# Mutational analysis of a minibinder against a bacterial OB-fold protein

Target, an OB-fold domain-containing protein from Pseudomonadota (possibly a single domain of it): MKTAAQSLIVLALTAFTLPSTAMSAELVTVADLHAKRSELGGKQVTVTGQVVKVNNDIMKRNFIHMQDGTGSGKTGKVIFTSQETAKVGDEISATGTVKLDVDFGMGYFYPVLVEKAAFKPAK

Starting 85-residue minibinder: DEEEEKLKNKILNLNDEEAEKFYKKLVKVIKEIIGDEENYSEEGEKRFKKKFKELMKTKEGKKEFFEMLKEFFGGRKEELFKLLQ

Backbone model:
Amino acid sequence: MKTAAQSLIVLALTAFTLPSTAMSAELVTVADLHAKRSELGGKQVTVTGQVVKVNNDIMKRNFIHMQDGTGSGKTGKVIFTSQETAKVGDEISATGTVKLDVDFGMGYFYPVLVEKAAFKPAK
Amino acid sequence: DEEEEKLKNKILNLNDEEAEKFYKKLVKVIKEIIGDEENYSEEGEKRFKKKFKELMKTKEGKKEFFEMLKEFFGGRKEELFKLLQ
Repeated sequence: MKTAAQSLIVLALTAFTLPSTAMSAELVTVADLHAKRSELGGKQVTVTGQVVKVNNDIMKRNFIHMQDGTGSGKTGKVIFTSQETAKVGDEISATGTVKLDVDFGMGYFYPVLVEKAAFKPAK
Repeated sequence: DEEEEKLKNKILNLNDEEAEKFYKKLVKVIKEIIGDEENYSEEGEKRFKKKFKELMKTKEGKKEFFEMLKEFFGGRKEELFKLLQ
């Protein structure tokens, strides 16, 4: 009786706790990232575009702003955090993890960020 | 290093009126650094101000706040030290 109950509990917990596949980076546009942000949270994405603003050395990381010609206004840009940096005007492919509803503090709130990004030249 | 100690001592010695002025200056400096106006929110600022006021109630809180500033500004020491002005 106790042994059978322990076996069933272990099987149920194992089945219940496995949402765990390795995630591959999804290629997305800036507009898609904003439109699909709720389903992309926690996943890796790759975005290709042009760097339009760089803020280095904030909380021991760099903030790189990119646009790719899709979206408009607030949905026309995306921000990456990284230990790497880039230069304004660079065309890059950026891969990182999507984080949602980030309270950066200091009055700043980001509905979506792409964190721990790595950068490669696009051209 | 000397300017860092001056800033720590300034924060430790803020009274309520001085803390309010310091907060306003801090917000101005932060906005100059980040500049993301579309991501600056009234709700976020209210949360930050509430945390600031809570930390300013005690010497330990003021020390914690000073360490938070150092972490935020990182290598941007010149901007950090604008808070002495």

The target site consisted mainly of strands, with a hydrophobic surface formed by I58, F104, Y108, Y110 and the loop residues M59 and M106, flanked by the charged K53 and D103. The binder engaged it through helices 2, 3 and 4 and adjoining loops. All structures and binding effects described here were computed, not measured.

In each round, a script mutated the parent, meaning the best design up to that point. All mutations refer to the binder.

## Round 1: I30R and E38Q

After I30R and E38Q, the binder showed a loss in predicted affinity relative to the parent. Binder I30, in helix 2, had rested against target M106 and Y108. Arginine kept these contacts and added backbone hydrogen bonds, but placing a charge on a hydrophobic patch may have been costly. In the following loop, Q38 moved against target K74, while D36 lost its salt bridge to target K53.

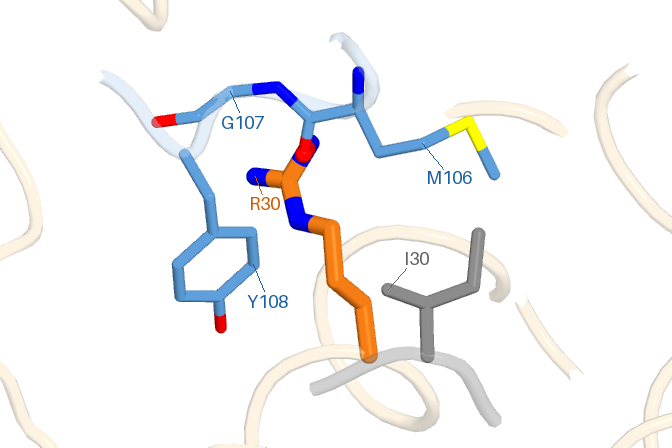
I30R beside target M106, G107 and Y108, with the old side chain gray, the new one orange and target residues blue. Only one of the repeated predictions is pictured each time, with dashes for its possible hydrogen bonds; the discussion ignores those that don't recur across predictions.

## Round 2: I33E and D36E

The I33E/D36E variant was predicted to bind the target worse than the parent. E33, in helix 2, brought a carboxylate against hydrophobic target I58. The longer E36 gave up the aspartate's salt bridge to target K53 and hydrogen bond to Y110, and only grazed Y108. Either change could explain the decline.

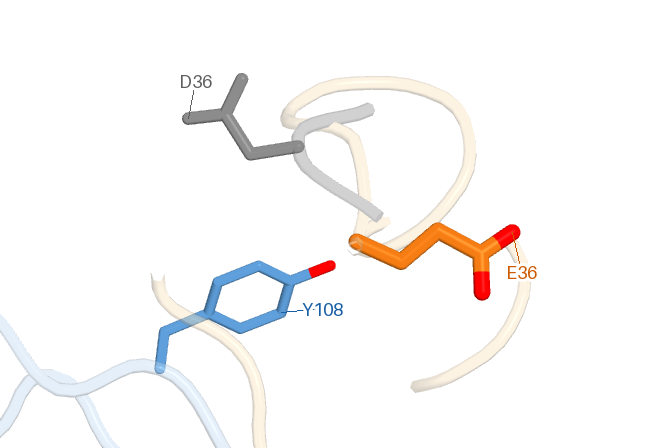
D36E near target Y108, with the old binder superposed on the new pose.

## Round 3: D36N and E38Q

D36N and E38Q rendered the binder neither more nor less potent in the prediction, and the parent was retained. Neutral N36 lost the salt bridge to target K53, and Q38 remained marginal near target K74. That bridge therefore appeared dispensable in this background.

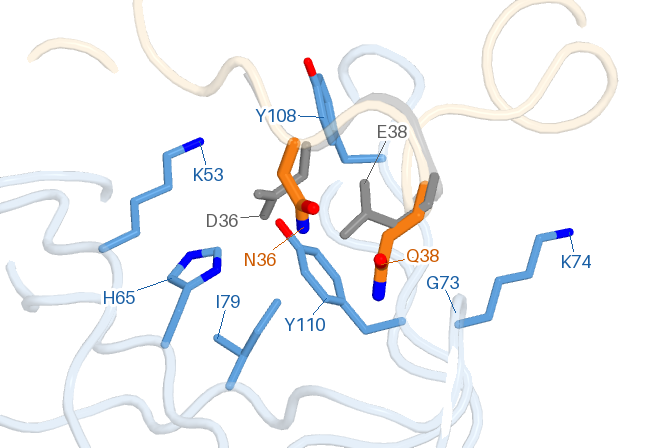
D36N and E38Q among target K53, H65, K74, Y108 and Y110.

## Round 4: D36S and E45Y

D36S and E45Y yielded a binder expected to grip the target less firmly than the parent. The short serine only brushed target K53 and Y108, and Y45, in helix 3, gained no hold on target G107. Binder I34 and F72 both left target F104, so loosened hydrophobic packing may have contributed.

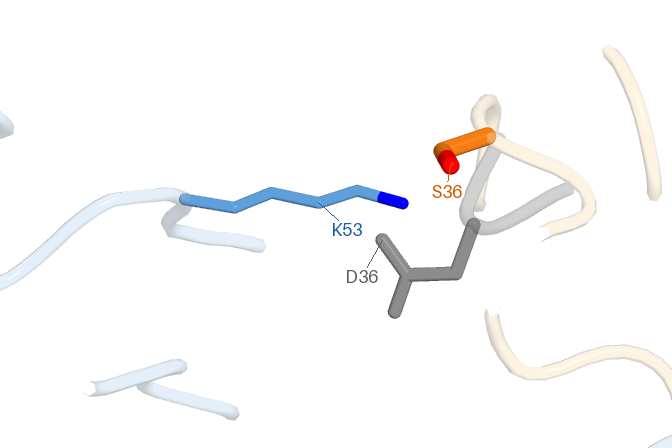
D36S near target K53, with the old binder superposed on the new pose.

## Round 5: K31L and F48I

After K31L and F48I, computed affinity fell below the parent's. Position 31, in helix 2, stayed peripheral. In helix 3, I48 kept the phenylalanine's contact with target M106 and added G105. However, target F104 again lost its partners, binder I34 and F72, suggesting that the smaller, branched residue changed how the binder sat.

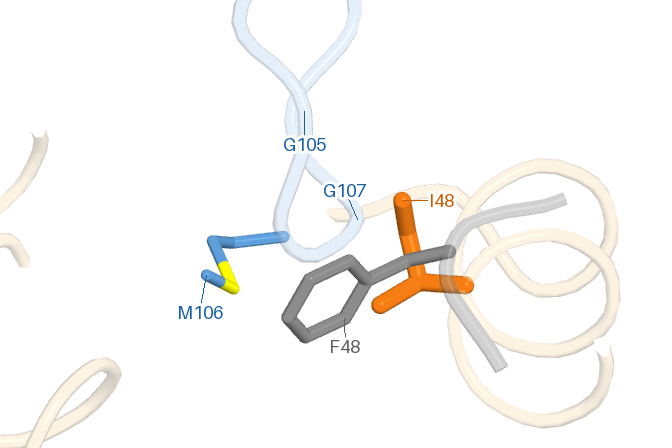
F48I beside target G105, M106 and G107.

## Round 6: I33F and E71M

The I33F/E71M variant was predicted to bind about as well as the parent and was not adopted. F33 lay against target I58, as isoleucine had, and M71, in helix 4, formed a backbone hydrogen bond with target M59. This gain may have been offset as binder I34 lost target N55 and F104, and binder F72 lost I58.

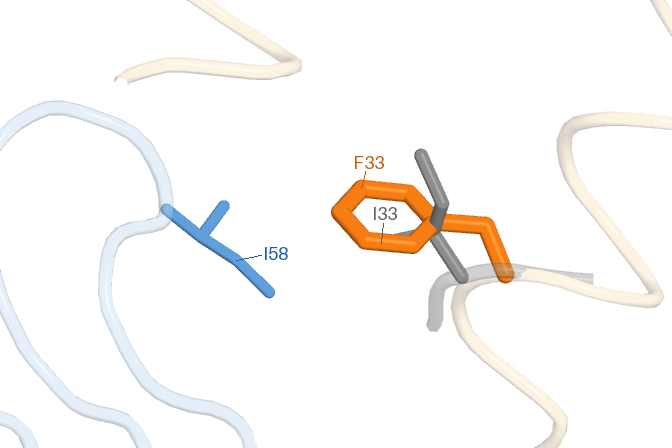
I33F beside target I58.

## Round 7: I34M and R76K

I34M and R76K rendered the binder more potent in the prediction, and this variant became the parent. M34, in helix 2, preserved the isoleucine's contacts with target K53, N55, F104 and Y108 and also reached I58. Loop residue K76 kept its hydrogen bond to the target N56 backbone and likewise met I58. Better coverage of I58 by these flexible side chains plausibly outweighed the loss of binder D36's salt bridge.

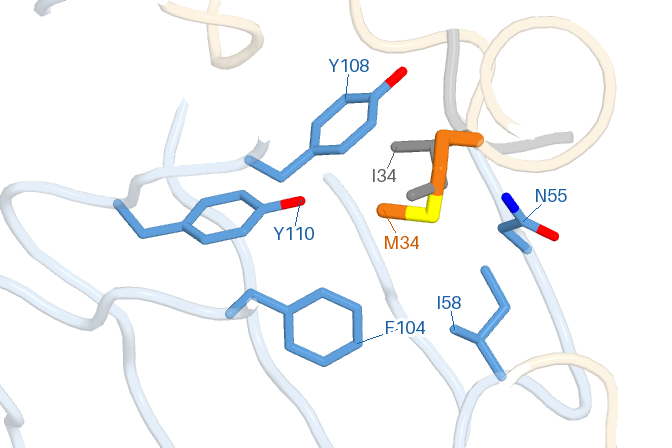
I34M among target N55, I58, F104, Y108 and Y110.

## Round 8: Y40F and E45M

Y40F and E45M yielded a binder with a weaker predicted grip than the parent. Loop residue F40 lay against target G107 and Y108 just as tyrosine had, and M45 drew closer to G107. The contacts did not explain the decline.

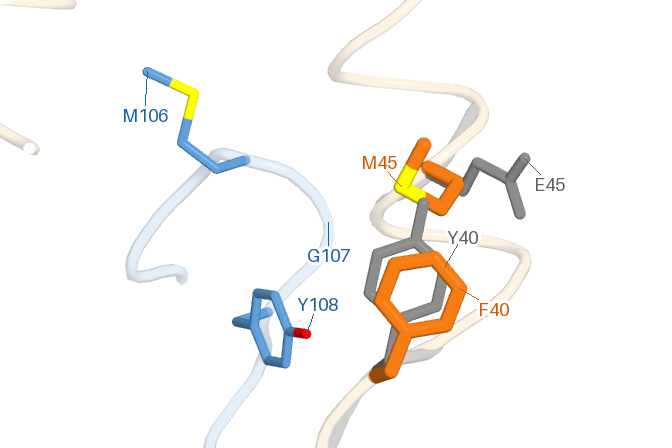
Y40F and E45M beside target M106, G107 and Y108.

## Round 9: N39H and G44A

After N39H and G44A, the binder showed a gain in predicted affinity and replaced the parent. In the loop, H39 kept the backbone pairing with target F109 and extended its packing from Y110 to I79 and F109. In helix 3, A44 settled against target G107, which glycine had hardly reached. Both probably filled space, and alanine also tends to stabilize helices.

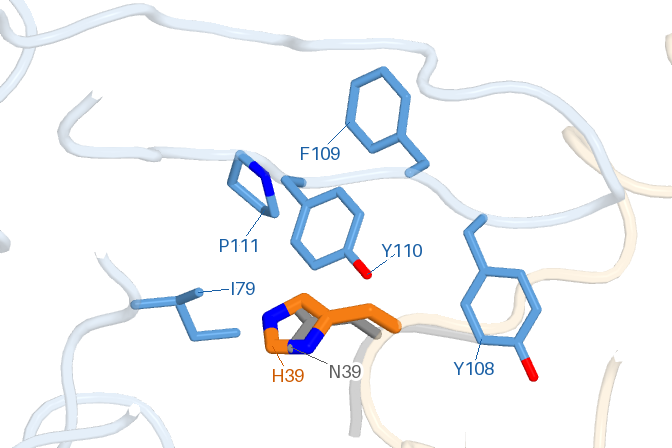
N39H among target I79, Y108, F109, Y110 and P111.

## Round 10: D36N and E38Q

On the updated parent, the D36N/E38Q variant was predicted to bind far worse. Position 36 lost most of its already faint contacts, Q38 stayed against target K74, and binder M34 left target F104. These shifts hardly accounted for so large a drop, although both mutations removed negative charge near target lysines. The pair's tolerance in round 3 did not transfer.

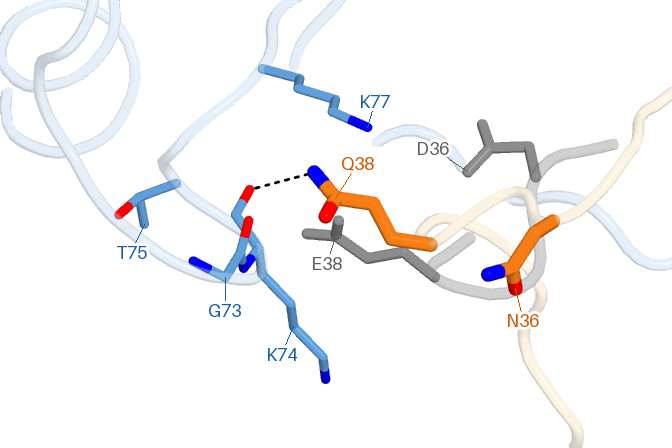
D36N and E38Q near target G73, K74, T75 and K77, with the old binder superposed on the new pose.

## Round 11: I33Q and Y40L

I33Q and Y40L rendered the binder less potent than the parent in the model. Q33 retained a backbone hydrogen bond to target N55. L40 still met target Y108 but no longer covered G107, whose exposed backbone may suit a flat ring better. Binder K76 also withdrew from target I58.

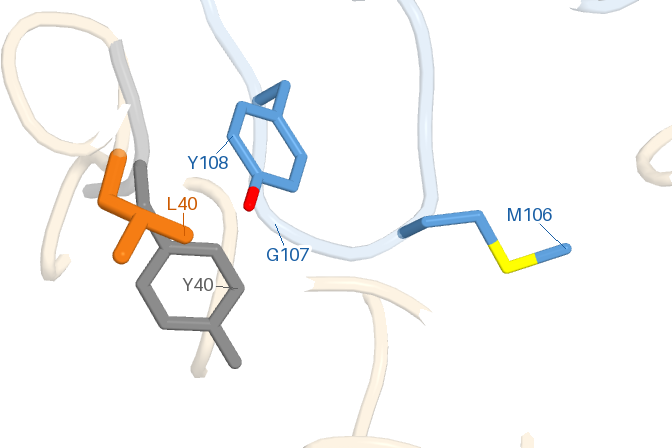
Y40L beside target M106, G107 and Y108.

## Round 12: I30V and K31R

I30V and K31R yielded a binder expected to grip about as firmly as the parent, which was kept. Valine maintained the contacts with target M106 and Y108, suggesting that a slightly smaller hydrophobic residue sufficed. R31 leaned more closely on target Y108 than lysine had, without evident net benefit.

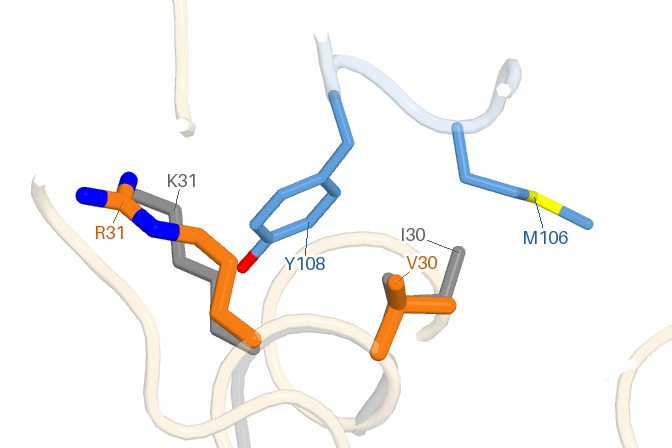
I30V and K31R beside target M106 and Y108.

## Round 13: H39N and E71D

After H39N and E71D, the binder lost predicted affinity relative to the parent. Asparagine preserved the backbone pairing with target F109 but surrendered the ring's packing against I79 and F109, while D71 remained marginal near target M59. This agreed with a role for histidine, although neither this round nor round 9 isolated it.

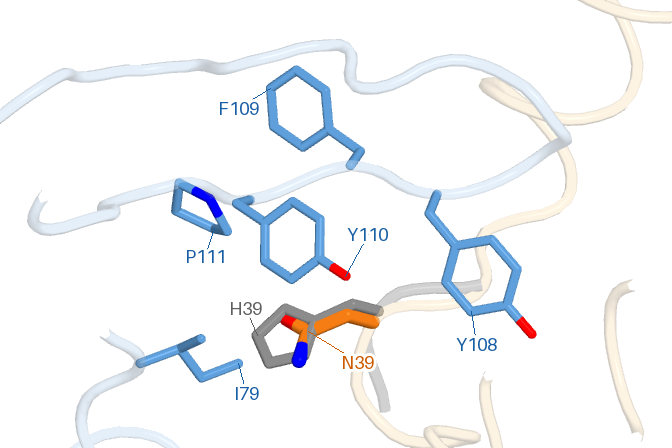
H39N among target I79, Y108, F109, Y110 and P111.

## Round 14: I33V and G35D

The I33V/G35D variant was predicted to bind better and became the parent. V33 kept the backbone hydrogen bond to target N55. Just beyond helix 2, G35 had engaged target K53 through a backbone hydrogen bond alone, and aspartate added packing and a salt bridge. Restoring an acidic partner to this lysine was the likelier source of the gain.

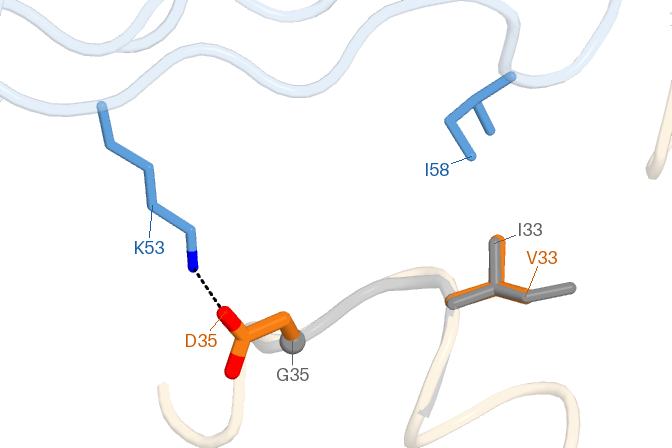
G35D and I33V beside target K53 and I58.

## Round 15: M34Y and D36W

M34Y and D36W rendered the binder far less potent than the parent in the prediction. Y34 lost the methionine's contacts with target N55 and F104, and both new residues made backbone hydrogen bonds with target Y108. Binder V33 and D35 lost their backbone hydrogen bonds to target N55 and K53, suggesting that the bulky rings displaced this segment.

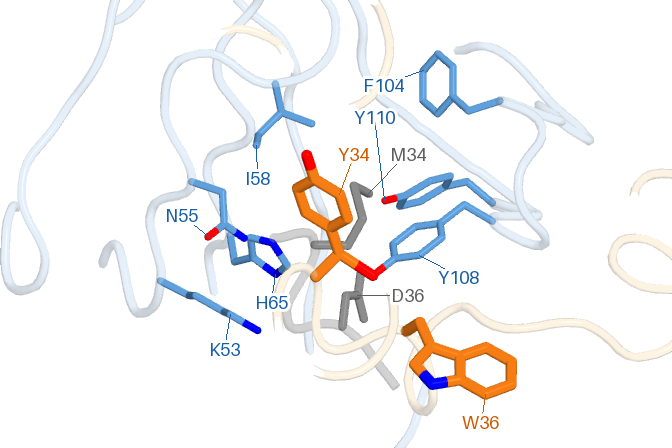
M34Y and D36W among target K53, N55, I58, H65, F104, Y108 and Y110.

## Round 16: D36E and H39L

D36E and H39L yielded a binder expected to grip far less firmly than the parent. E36, unlike the aspartate, formed a salt bridge with target K53 and lay against H65. L39 kept the backbone pairing with target F109 and the contact with Y110, and reached I79. These seemingly favorable contacts left the large loss unexplained.

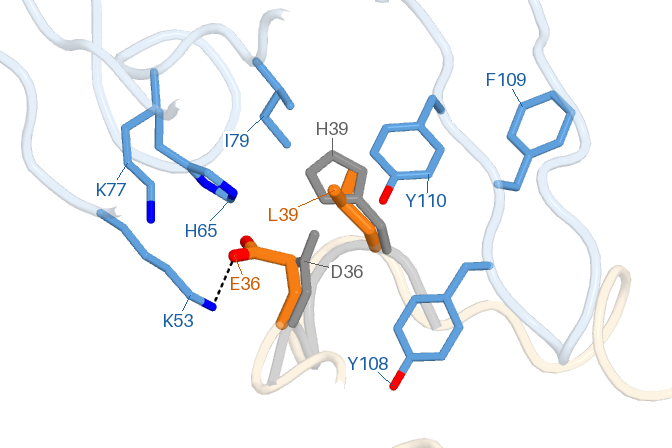
H39L and D36E among target K53, H65, I79, F109 and Y110.

## Round 17: I30A and M34F

After I30A and M34F, computed affinity was lower than the parent's. A30 no longer reached target Y108. F34 added contacts with target F63 and Y110, but binder F72 lost target I58 and F104, and binder K76 also left I58. The rigid ring may have gained its contacts at its neighbors' expense.

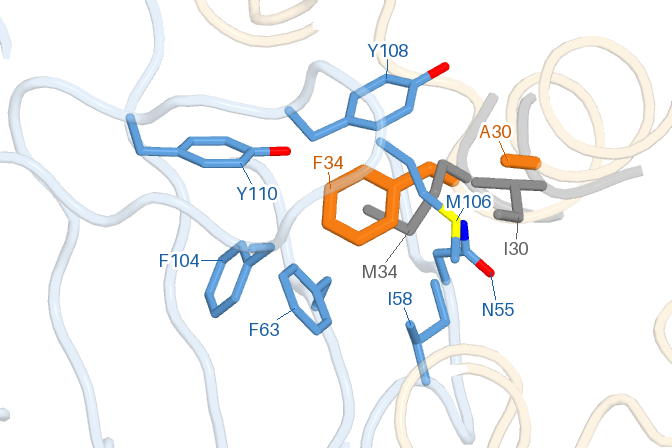
M34F and I30A among target I58, F63, F104, M106, Y108 and Y110.

## Round 18: V33I and A44L

The V33I/A44L variant was predicted to bind worse than the parent. I33 kept the backbone hydrogen bond to target N55, and L44 reached beyond target G107 to F109. Binder R47 lost its salt bridge to target D103, and binder M34 left F104, as might follow if leucine propped helix 3 away from the surface.

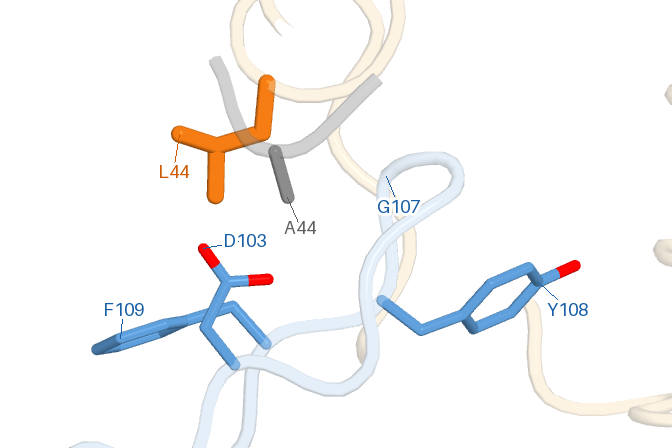
A44L among target D103, G107, Y108 and F109.

## Round 19: L69H and F72W

L69H and F72W rendered the binder less potent than the parent in the model. In helix 4, H69 made a new contact with target M106. W72 hydrogen-bonded to the target F104 backbone but lost the phenylalanine's contact with I58 and backbone pairing with M59. The larger indole may have fitted this hydrophobic patch poorly.

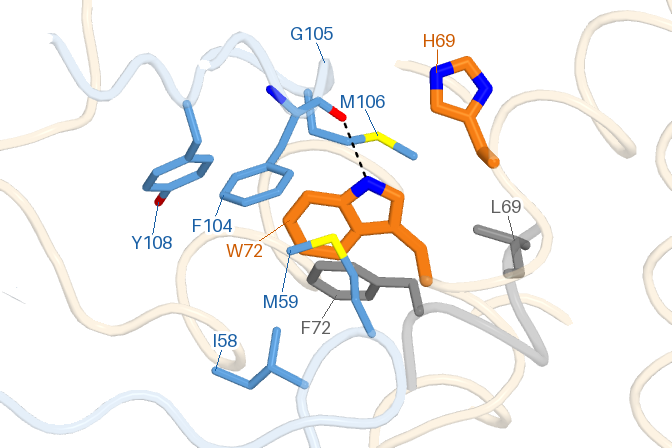
F72W and L69H among target I58, M59, F104, G105, M106 and Y108.

## Final design and requirements of the site

The best design, from round 14, carried I33V, I34M, G35D, N39H, G44A and R76K. It was predicted to bind far better than the starting design, with a confidently modelled interface.

Final sequence: DEEEEKLKNKILNLNDEEAEKFYKKLVKVIKEVMDDEEHYSEEAEKRFKKKFKELMKTKEGKKEFFEMLKEFFGGKKEELFKLLQ

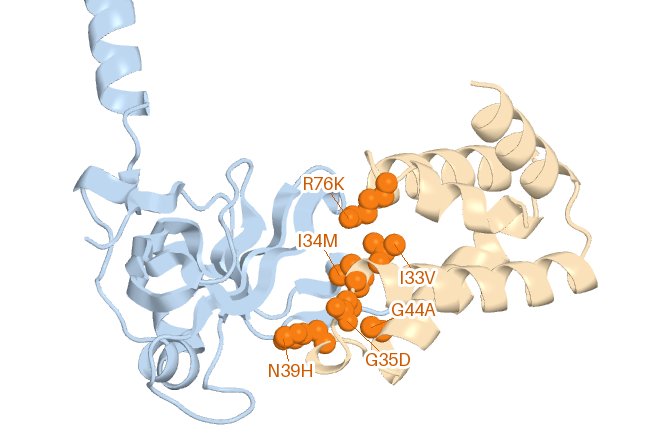
The final complex, with the target pale blue, the binder pale orange and side chains that differ from the start as orange spheres.

The predictions favored close hydrophobic coverage of target I58, M59, F104, M106 and Y108. The binder supplied it with isoleucine or valine at position 30, flexible methionine at 34, and phenylalanine at 48 and 72. Around target G107 to Y110, the preferred binder combination was histidine at 39, tyrosine at 40 and a small alanine at 44.

Backbone hydrogen bonds secured this surface, linking binder V33 and M34 to target N55, H39 to F109, S41 to G107 and F72 to M59. At the margins, the models favored an acid at binder position 35 for target K53, arginine at 47 for target D103, and lysine at 76 alongside target N56 to I58.

Because mutations came in pairs, these individual preferences remained inferences. The predictions argued against charged residues at binder positions 30 and 33, aromatic rings at 34, and extra bulk at 44 or 72. They also favored keeping binder D36 despite its faint final contacts, since no replacement improved a design and every large predicted loss included one.